What Makes a Nanobody Fit a NifU Family Protein: Nineteen Residues' Worth of Questions(Please replace the title line above with this one: How a Nanobody Meets a NifU Family Protein)

The target is a NifU family protein from Archaea, and the sequence here may be one domain of it. Proteins of this family are known for helping to assemble iron-sulfur clusters. The binder is a nanobody of 121 residues, numbered straight along its chain.

Target sequence: MAEVDREKILASVGPVQAVLDAHDGEVNIVSTEDGIISISLEGGCTGCSATPMTAMQIYYSLMKLEDVQDVVFLNGELPEYMRAFIDDKLNLEDED

Starting binder sequence: QVQLVETGGGSVQAGDSLTLSCAASERIFDINSVGWYRQVPGKEREPVAALNLRKGRRNYADSVEGRFTISRDNAKNTMYLRMSSLKPEDTAVYYCAAIIRISVSYLERYWGQGTQVTVSS

The predicted pose of the binder on its target:
Amino acid sequence: MAEVDREKILASVGPVQAVLDAHDGEVNIVSTEDGIISISLEGGCTGCSATPMTAMQIYYSLMKLEDVQDVVFLNGELPEYMRAFIDDKLNLEDED
Amino acid sequence: QVQLVETGGGSVQAGDSLTLSCAASERIFDINSVGWYRQVPGKEREPVAALNLRKGRRNYADSVEGRFTISRDNAKNTMYLRMSSLKPEDTAVYYCAAIIRISVSYLERYWGQGTQVTVSS
Repeated sequence: MAEVDREKILASVGPVQAVLDAHDGEVNIVSTEDGIISISLEGGCTGCSATPMTAMQIYYSLMKLEDVQDVVFLNGELPEYMRAFIDDKLNLEDED
Repeated sequence: QVQLVETGGGSVQAGDSLTLSCAASERIFDINSVGWYRQVPGKEREPVAALNLRKGRRNYADSVEGRFTISRDNAKNTMYLRMSSLKPEDTAVYYCAAIIRISVSYLERYWGQGTQVTVSS
């Protein structure tokens, strides 16, 4: 479980960054240890109604990457029902 | 309290095979992934192999690709590392690990106590 390149992660979330820029928001990559990408959405209106959609888009994009084992949002930005929806779209197995 | 216990370590000659086992003391739920790490004295612990249970995907360090295979026995709550074509540079203490989801925002890693593998030329 090697670390994932931060530049690769940032490139994969590029479309989301335009939305965050409009709200003075930022995708903060807190950790990539063991291929688990820990993310905090920070700045401006990141705690508003757009935040779950942003987290969902990031989750979808990053979970498609071969080197990424999982993605977690440290402030609860991605609700469980959205995670489950994306997991189904990606054909991921349920955790034991 | 979940405990991971490695077995199967020992001394072998270069070119030999060895299989490590990692058993949990009780059923582990919400497992995201399992893996093997190794550590040589004076160096940091390095990843060797990982199995992501959600993606069904295996990943290996470049140095062991093609020689090592990680696997899991779902029925026995046990995972394995089959090591073939062993080299002296594979000498290390091998640790198993499990990454368990505690919540949607938090994963935690659990470690075994380690088993020594020594490969003589």

Every structure and every outcome below is computed, not measured, so read each statement about binding as a prediction.

How does the starting design sit? Its CDR2 reaches a patch rich in acids. There the binder's Arg54 pairs with the target's Asp70 and Asp87, and its Lys55 hydrogen-bonds to the backbone of the target's Met63, Leu65 and Val68. In CDR3, the binder's Arg101 pairs with the target's Asp70 and Glu95, Leu107 rests on Ile36 and Val72, and Arg109 pairs with Asp34. CDR1 lies near the target's last residue, Asp96. This design is the first running best.

Trial 1. Tell me whether R54V + K55W leaves the binder binding the target better or worse than the running best. Result: Far worse, by prediction; the running best stays. Both residues are in CDR2. Arg54 has salt bridges to the target's Asp70 and Asp87 and a hydrogen bond to Tyr59, while Lys55 holds backbone groups of the target. Neither replacement is placed reliably by the model. Losing two positive charges beside acids probably hurts, though the pair cannot say which loss matters more.

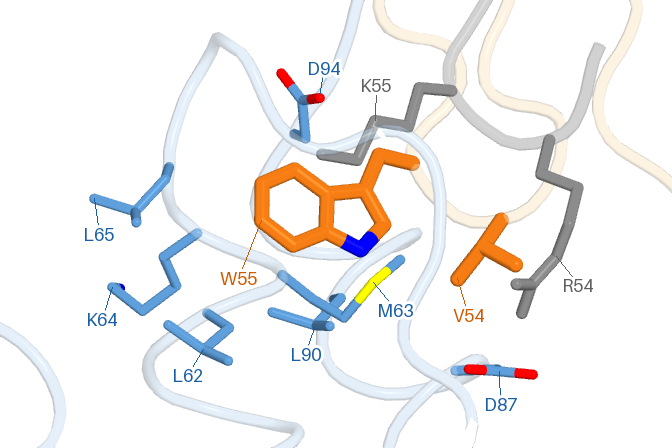
Close-up of R54V + K55W, with the old side chains in gray, the new ones in orange and target residues including Met63, Leu65 and Asp87 in blue. In every panel, a dashed line is a polar contact in that particular model; the description keeps to bonds found in a majority of the models.

Trial 2. Is predicted binding to the target worse or better with R101S? Result: Far worse; the edit is dropped. Arg101, in CDR3, forms salt bridges with the target's Asp70 and Glu95, despite the like charge of Arg83 close by. Serine is short and uncharged, so it likely cannot replace those pairings. The model gives no dependable position for it.

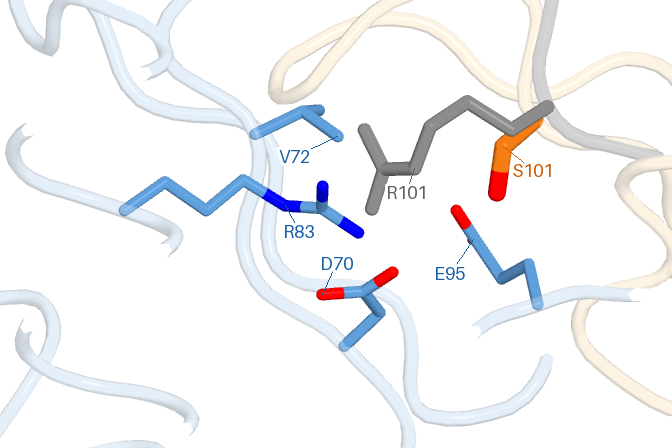
R101S laid onto the earlier design's pose, with the target's Asp70, Val72, Arg83 and Glu95.

Trial 3. I would like to know whether R54N tends to improve or spoil predicted binding to the target. Result: It tends to spoil it, and by a large margin; the running best is unchanged. This edit tests position 54 alone. Asparagine is polar but carries no charge, so the salt bridges to the target's Asp70 and Asp87 are presumably what it cannot supply. Its modelled placement is too uncertain to list new contacts.

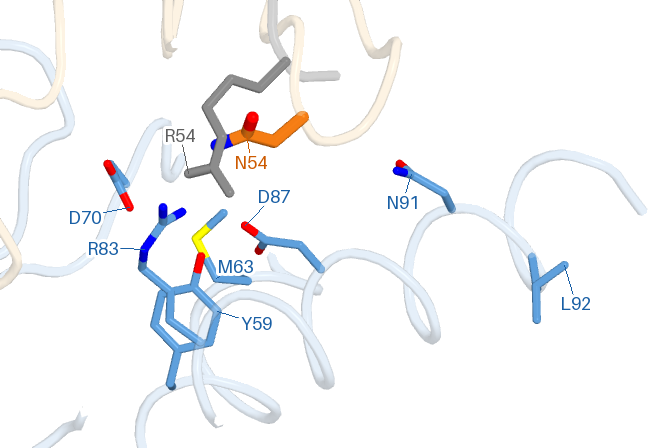
Close-up of R54N, with target residues including Tyr59, Asp70, Arg83 and Asp87.

Trial 4. Does K55Y leave the binder binding the target better or worse than the running best, as predicted? Result: Far worse; lysine stays. The side chain of Lys55 hydrogen-bonds to the backbone of the target's Met63, Leu65 and Val68 and also rests against Met63. Tyrosine is bulky, aromatic and uncharged, which may suit this spot poorly. Its own contacts cannot be read with confidence.

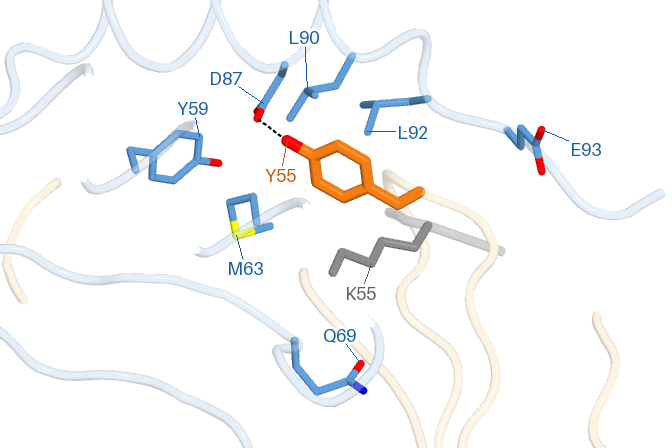
Close-up of K55Y, with target residues including Tyr59, Met63, Gln69 and Glu93.

Trial 5. Is predicted binding worse or better with R54P? Result: Far worse; Arg54 remains in the running best. Proline has no charge for the target's Asp70 and Asp87. It also lacks the backbone NH of other residues, at a position whose backbone hydrogen-bonds with that of the target's Glu93. The lost charge is the likelier common thread with the other edits here, but the new pose is unclear.

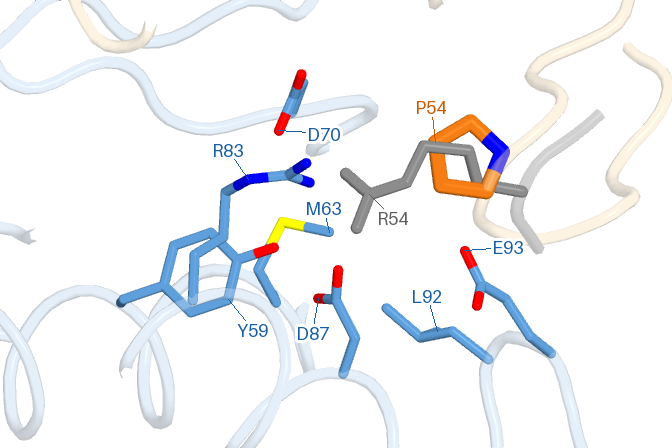
Close-up of R54P, with target residues including Tyr59, Asp70, Asp87 and Glu93.

Trial 6. Does S105T tend to improve or spoil predicted binding to the target? Result: It tends to spoil it, plainly; the edit is not kept. Ser105, in CDR3, hydrogen-bonds through its side chain to the backbone of the target's Phe73 and lies against Leu74. Threonine keeps the hydroxyl but adds a methyl group, so the extra size may be unwelcome. That is tentative, since the modelled threonine is not firmly placed.

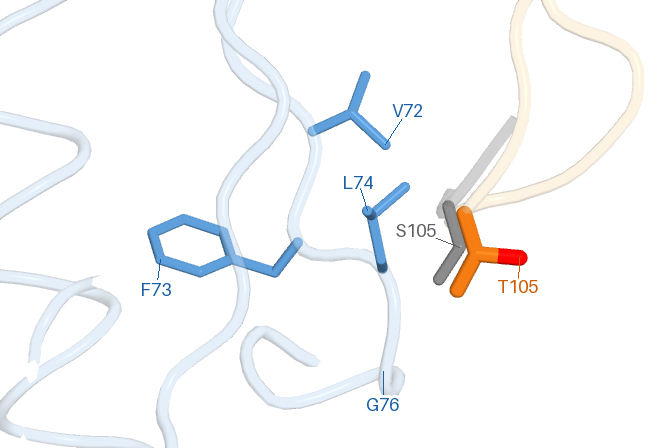
Close-up of S105T, with the target's Val72, Phe73, Leu74 and Gly76.

Trial 7. Tell me whether L53F is predicted to leave the binder binding better or worse than the running best. Result: Neither; binding looks about equal, and leucine stays. Leu53, in CDR2, only grazes the target's Glu93, whereas Phe53 rests on Asp96. Nearby, the binder's Asn32 gains a hydrogen bond to Glu95, but Asn52 loses its hydrogen bonds to Gln69. Gains and losses may roughly cancel.

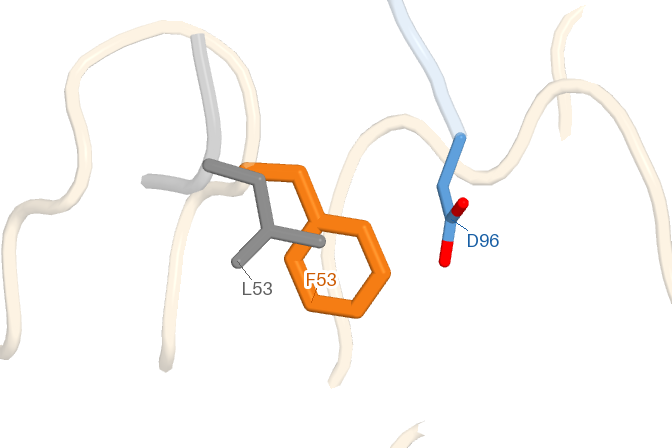
Close-up of L53F, with the target's Asp96.

Trial 8. Is binding to the target predicted to be worse or better with R101G? Result: Far worse; Arg101 stays. Glycine has no side chain to reach the target's Asp70 and Glu95, so both salt bridges are presumably lost. As with serine here, the model cannot settle the edited residue's position.

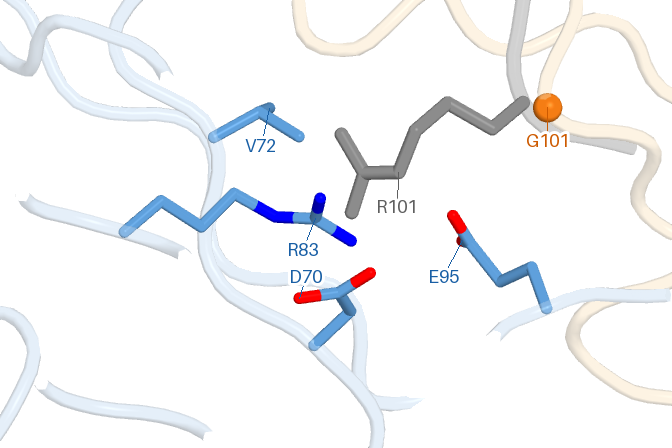
R101G laid onto the earlier design's pose, with the target's Asp70, Val72, Arg83 and Glu95.

Trial 9. Would S105P tend to improve or spoil predicted binding? Result: It tends to spoil it, by a wide margin; the running best holds. Proline has no hydroxyl, so it cannot make serine's side-chain hydrogen bond to the backbone of the target's Phe73. That loss is a reasonable explanation, though the new residue's pose is doubtful.

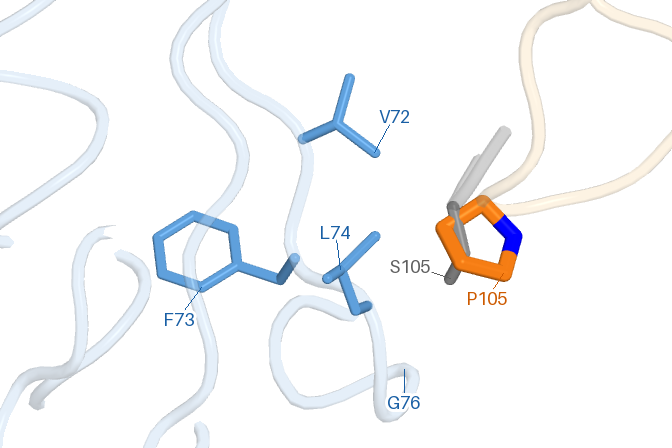
Close-up of S105P, with the target's Val72, Phe73, Leu74 and Gly76.

Trial 10. Does L53H leave predicted binding better or worse than the running best? Result: Neither; it comes out about equal, and the edit is not carried forward. His53 makes only slight contact with the target's Glu93 and Asp96, much as leucine does with Glu93. A residue at the rim of the contact probably has little influence, whether greasy or polar.

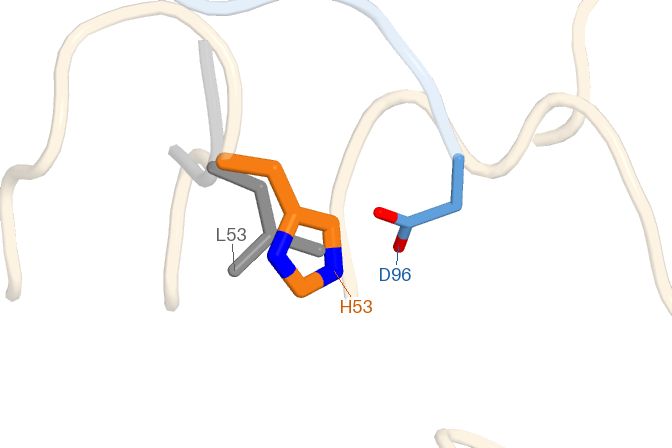
Close-up of L53H, with the target's Asp96.

Trial 11. Is predicted binding worse or better with N52F? Result: Better; N52F joins the running best. Asn52, in CDR2, hydrogen-bonds to the target's Gln69, both side chain and backbone. Phe52 gives up those bonds and lies across Asp34 and Gln69 instead. A broad aromatic surface may be worth more here than the polar contacts, even though the binder's Val104 and Ser105 lose some packing elsewhere.

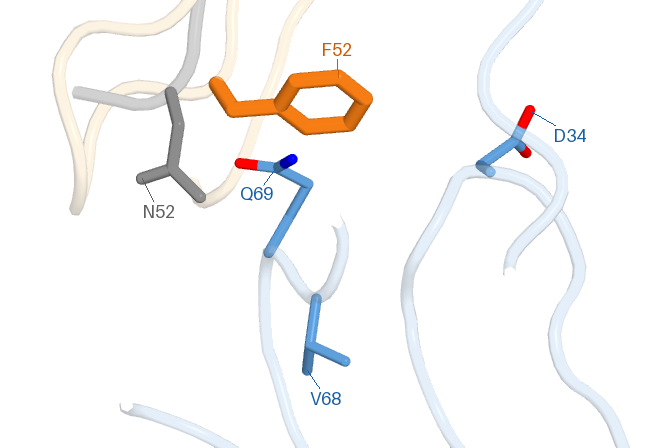
Close-up of N52F, with the target's Asp34, Val68 and Gln69.

Trial 12. Does F29S + N32T tend to improve or spoil predicted binding? Result: It tends to spoil it; neither edit is kept. Both sit in CDR1. Position 29 grazes the target's Asp96 before and after. Asn32 loses its hydrogen bond to Asp70, and Thr32 rests on Glu95 instead. The lost hydrogen bond may contribute, but the two edits came together, so neither can be blamed alone.

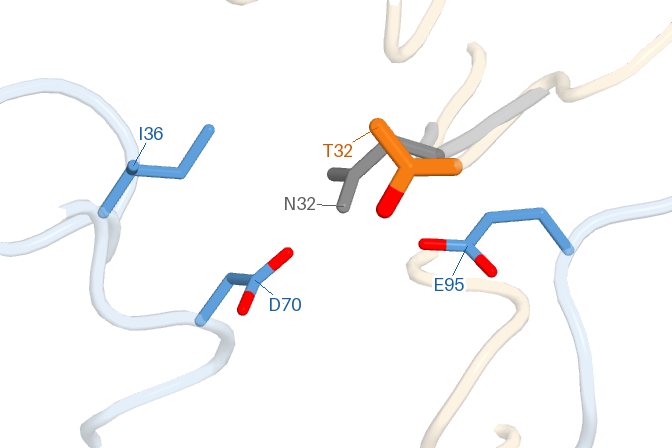
Close-up of N32T, with the target's Ile36, Asp70 and Glu95.

Trial 13. Tell me whether R101H + Y106F is predicted to leave the binder binding better or worse than the running best. Result: Far worse; both edits are dropped. In CDR3, Arg101 pairs with the target's Asp70, while Tyr106 merely brushes Val72. Histidine is shorter than arginine and often uncharged, so a weakened pairing is plausible. The joint edit cannot prove it, and neither new side chain is placed clearly.

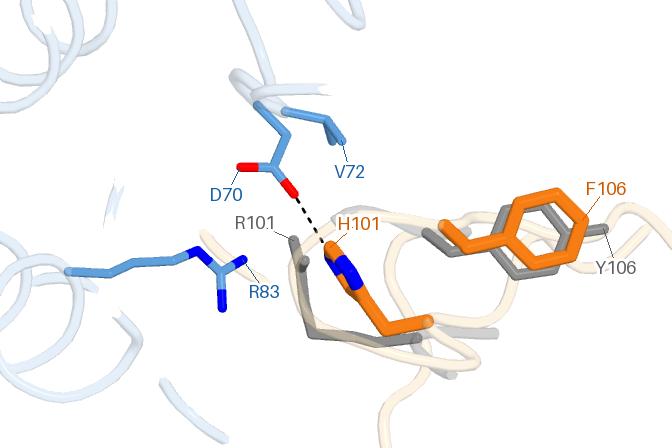
Close-up of R101H + Y106F, with the target's Asp70, Val72 and Arg83.

Trial 14. Is predicted binding worse or better with S105G? Result: Far worse; Ser105 stays. In this running best, its side chain hydrogen-bonds to the backbone of the target's Phe73 and Gly76. Glycine is small enough but has no hydroxyl, so small size alone seems insufficient. The modelled position of Gly105 is uncertain.

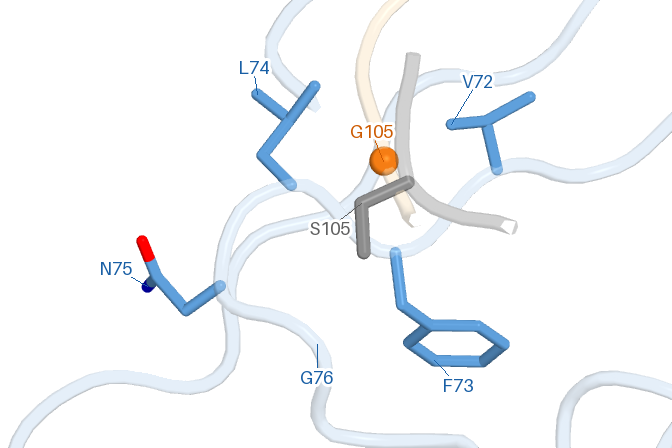
Close-up of S105G, with target residues including Phe73, Leu74 and Gly76.

Trial 15. Does R109K tend to improve or spoil predicted binding? Result: It tends to improve it; R109K is carried forward alongside N52F. At this CDR3 position, arginine and lysine both form a salt bridge with the target's Asp34. The positive charge is kept, but the listed contacts do not explain the gain.

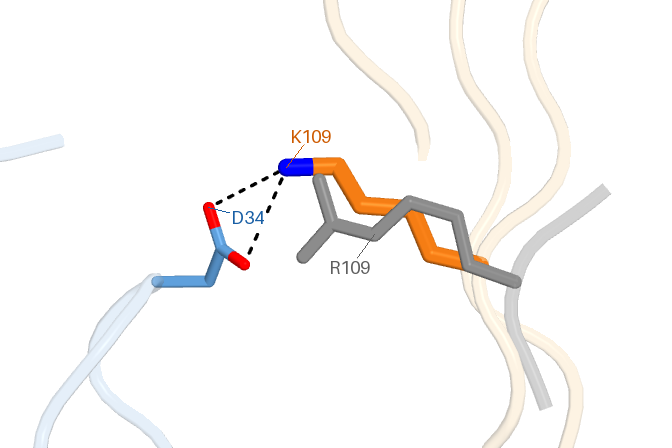
Close-up of R109K, with the target's Asp34.

Trial 16. Does I31H + A50Y leave predicted binding better or worse than the running best? Result: Far worse; neither edit is kept. Tyr50, in CDR2, actually gains a hydrogen bond to the target's Asp34 while still touching Met1. In CDR1, however, the backbone hydrogen bonds from Asp30 and Ile31 to Asp96 disappear, as do those of Asn32 to Asp70 and Glu95. Those losses may outweigh the gain, but the edits cannot be separated.

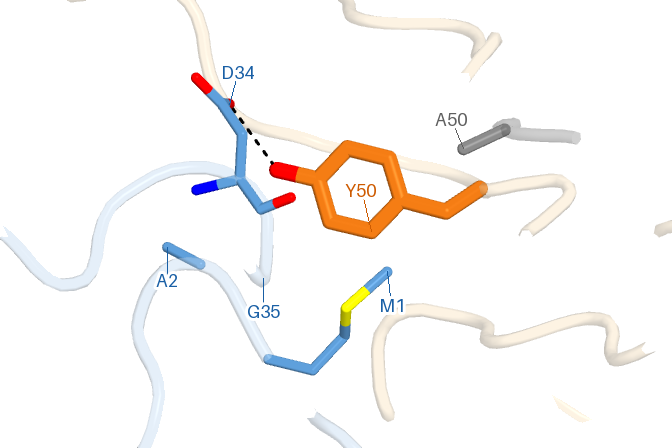
Close-up of A50Y, with the target's Met1, Ala2, Asp34 and Gly35.

Trial 17. Is predicted binding worse or better with G56R + V104L? Result: Better; both edits join the running best. Gly56, in CDR2, has no lasting contact with the target, while Arg56 forms a salt bridge with Glu93. In CDR3, Val104 makes only light contacts, and the larger Leu104 rests on Glu80 and Arg83. Added charge pairing and added bulk could each help; the trial does not divide the credit.

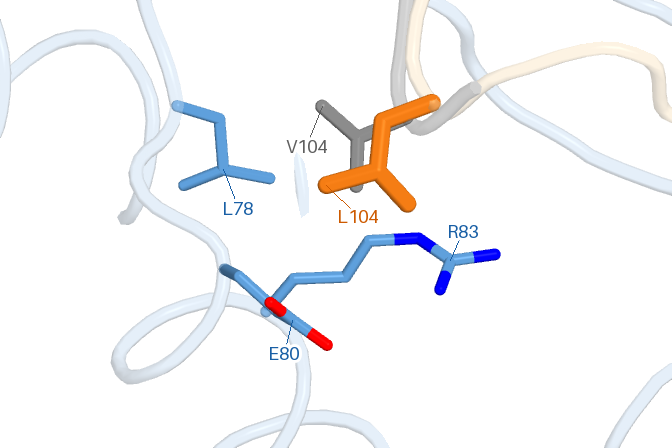
Close-up of V104L, with the target's Leu78, Glu80 and Arg83.

Trial 18. Does I28V + F29P tend to improve or spoil predicted binding? Result: It seems to do neither; the running best stays. In CDR1, Ile28 has no steady contact with the target and Val28 only grazes Asp96. Position 29 grazes Asp96 with either residue. Such light contacts probably leave little to gain or lose.

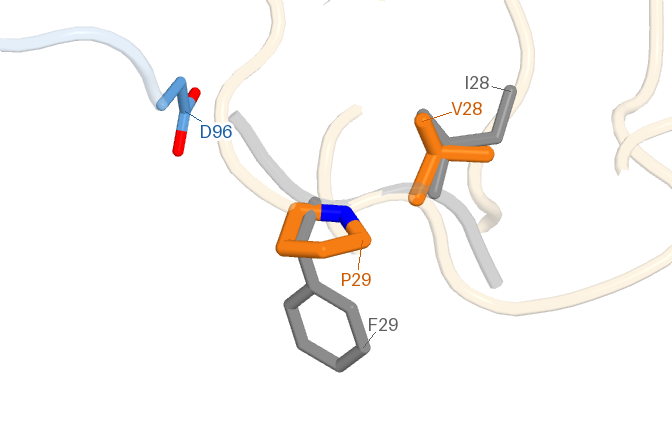
Close-up of I28V + F29P, with the target's Asp96.

Trial 19. Tell me whether D30G is predicted to leave the binder binding better or worse than the running best. Result: Neither; binding looks about equal, and Asp30 stays. The contact here is a hydrogen bond between the binder's backbone at position 30 and the backbone of the target's Asp96. Glycine keeps it, so the aspartate side chain appears to matter little.

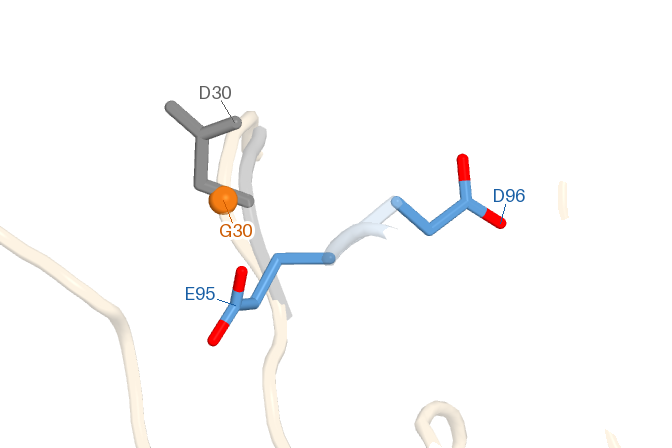
Close-up of D30G, with the target's Glu95 and Asp96.

The overall best is therefore the design from trial 17, carrying N52F + R109K + G56R + V104L. It is predicted to bind far better than the starting design, and confidence in its modelled interface is moderate.

Final binder sequence: QVQLVETGGGSVQAGDSLTLSCAASERIFDINSVGWYRQVPGKEREPVAALFLRKRRRNYADSVEGRFTISRDNAKNTMYLRMSSLKPEDTAVYYCAAIIRISLSYLEKYWGQGTQVTVSS

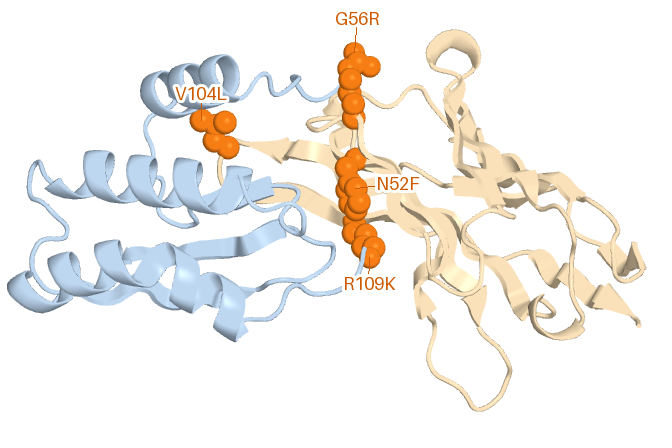
The whole final complex, with the target in pale blue, the binder in pale orange and the side chains that differ from the start as orange spheres.

What does this target want from a binder? The predictions favor positive charge set against its acids. Arg54 is the clearest case: valine, asparagine and proline all fare far worse, although valine came with a second edit. Arg101 follows the same pattern with serine, glycine and, in a joint edit, histidine. Keep arginine at both. Lysine is favored at 55, where tyrosine alone fails and tryptophan fails in company. At 109, lysine is preferred to arginine, for reasons the contacts do not show.

Position 105 favors serine, which is both small and able to hydrogen-bond through its hydroxyl; threonine is worse, and glycine and proline are far worse. Position 52 favors aromatic phenylalanine over asparagine, beside the target's Asp34 and Gln69. Arg56 and Leu104 are favored as a pair, with their separate shares unknown.

Around the target's Asp96, the predictions are relaxed about side chains at 30 and 53, and about the joint change at 28 and 29. Be more careful with Asn32, and with changes at 31 and 50, since joint edits there lose ground. Above all, the predictions advise against removing charge at 54, 55 or 101, or trading away Ser105, to gain bulk or simplicity.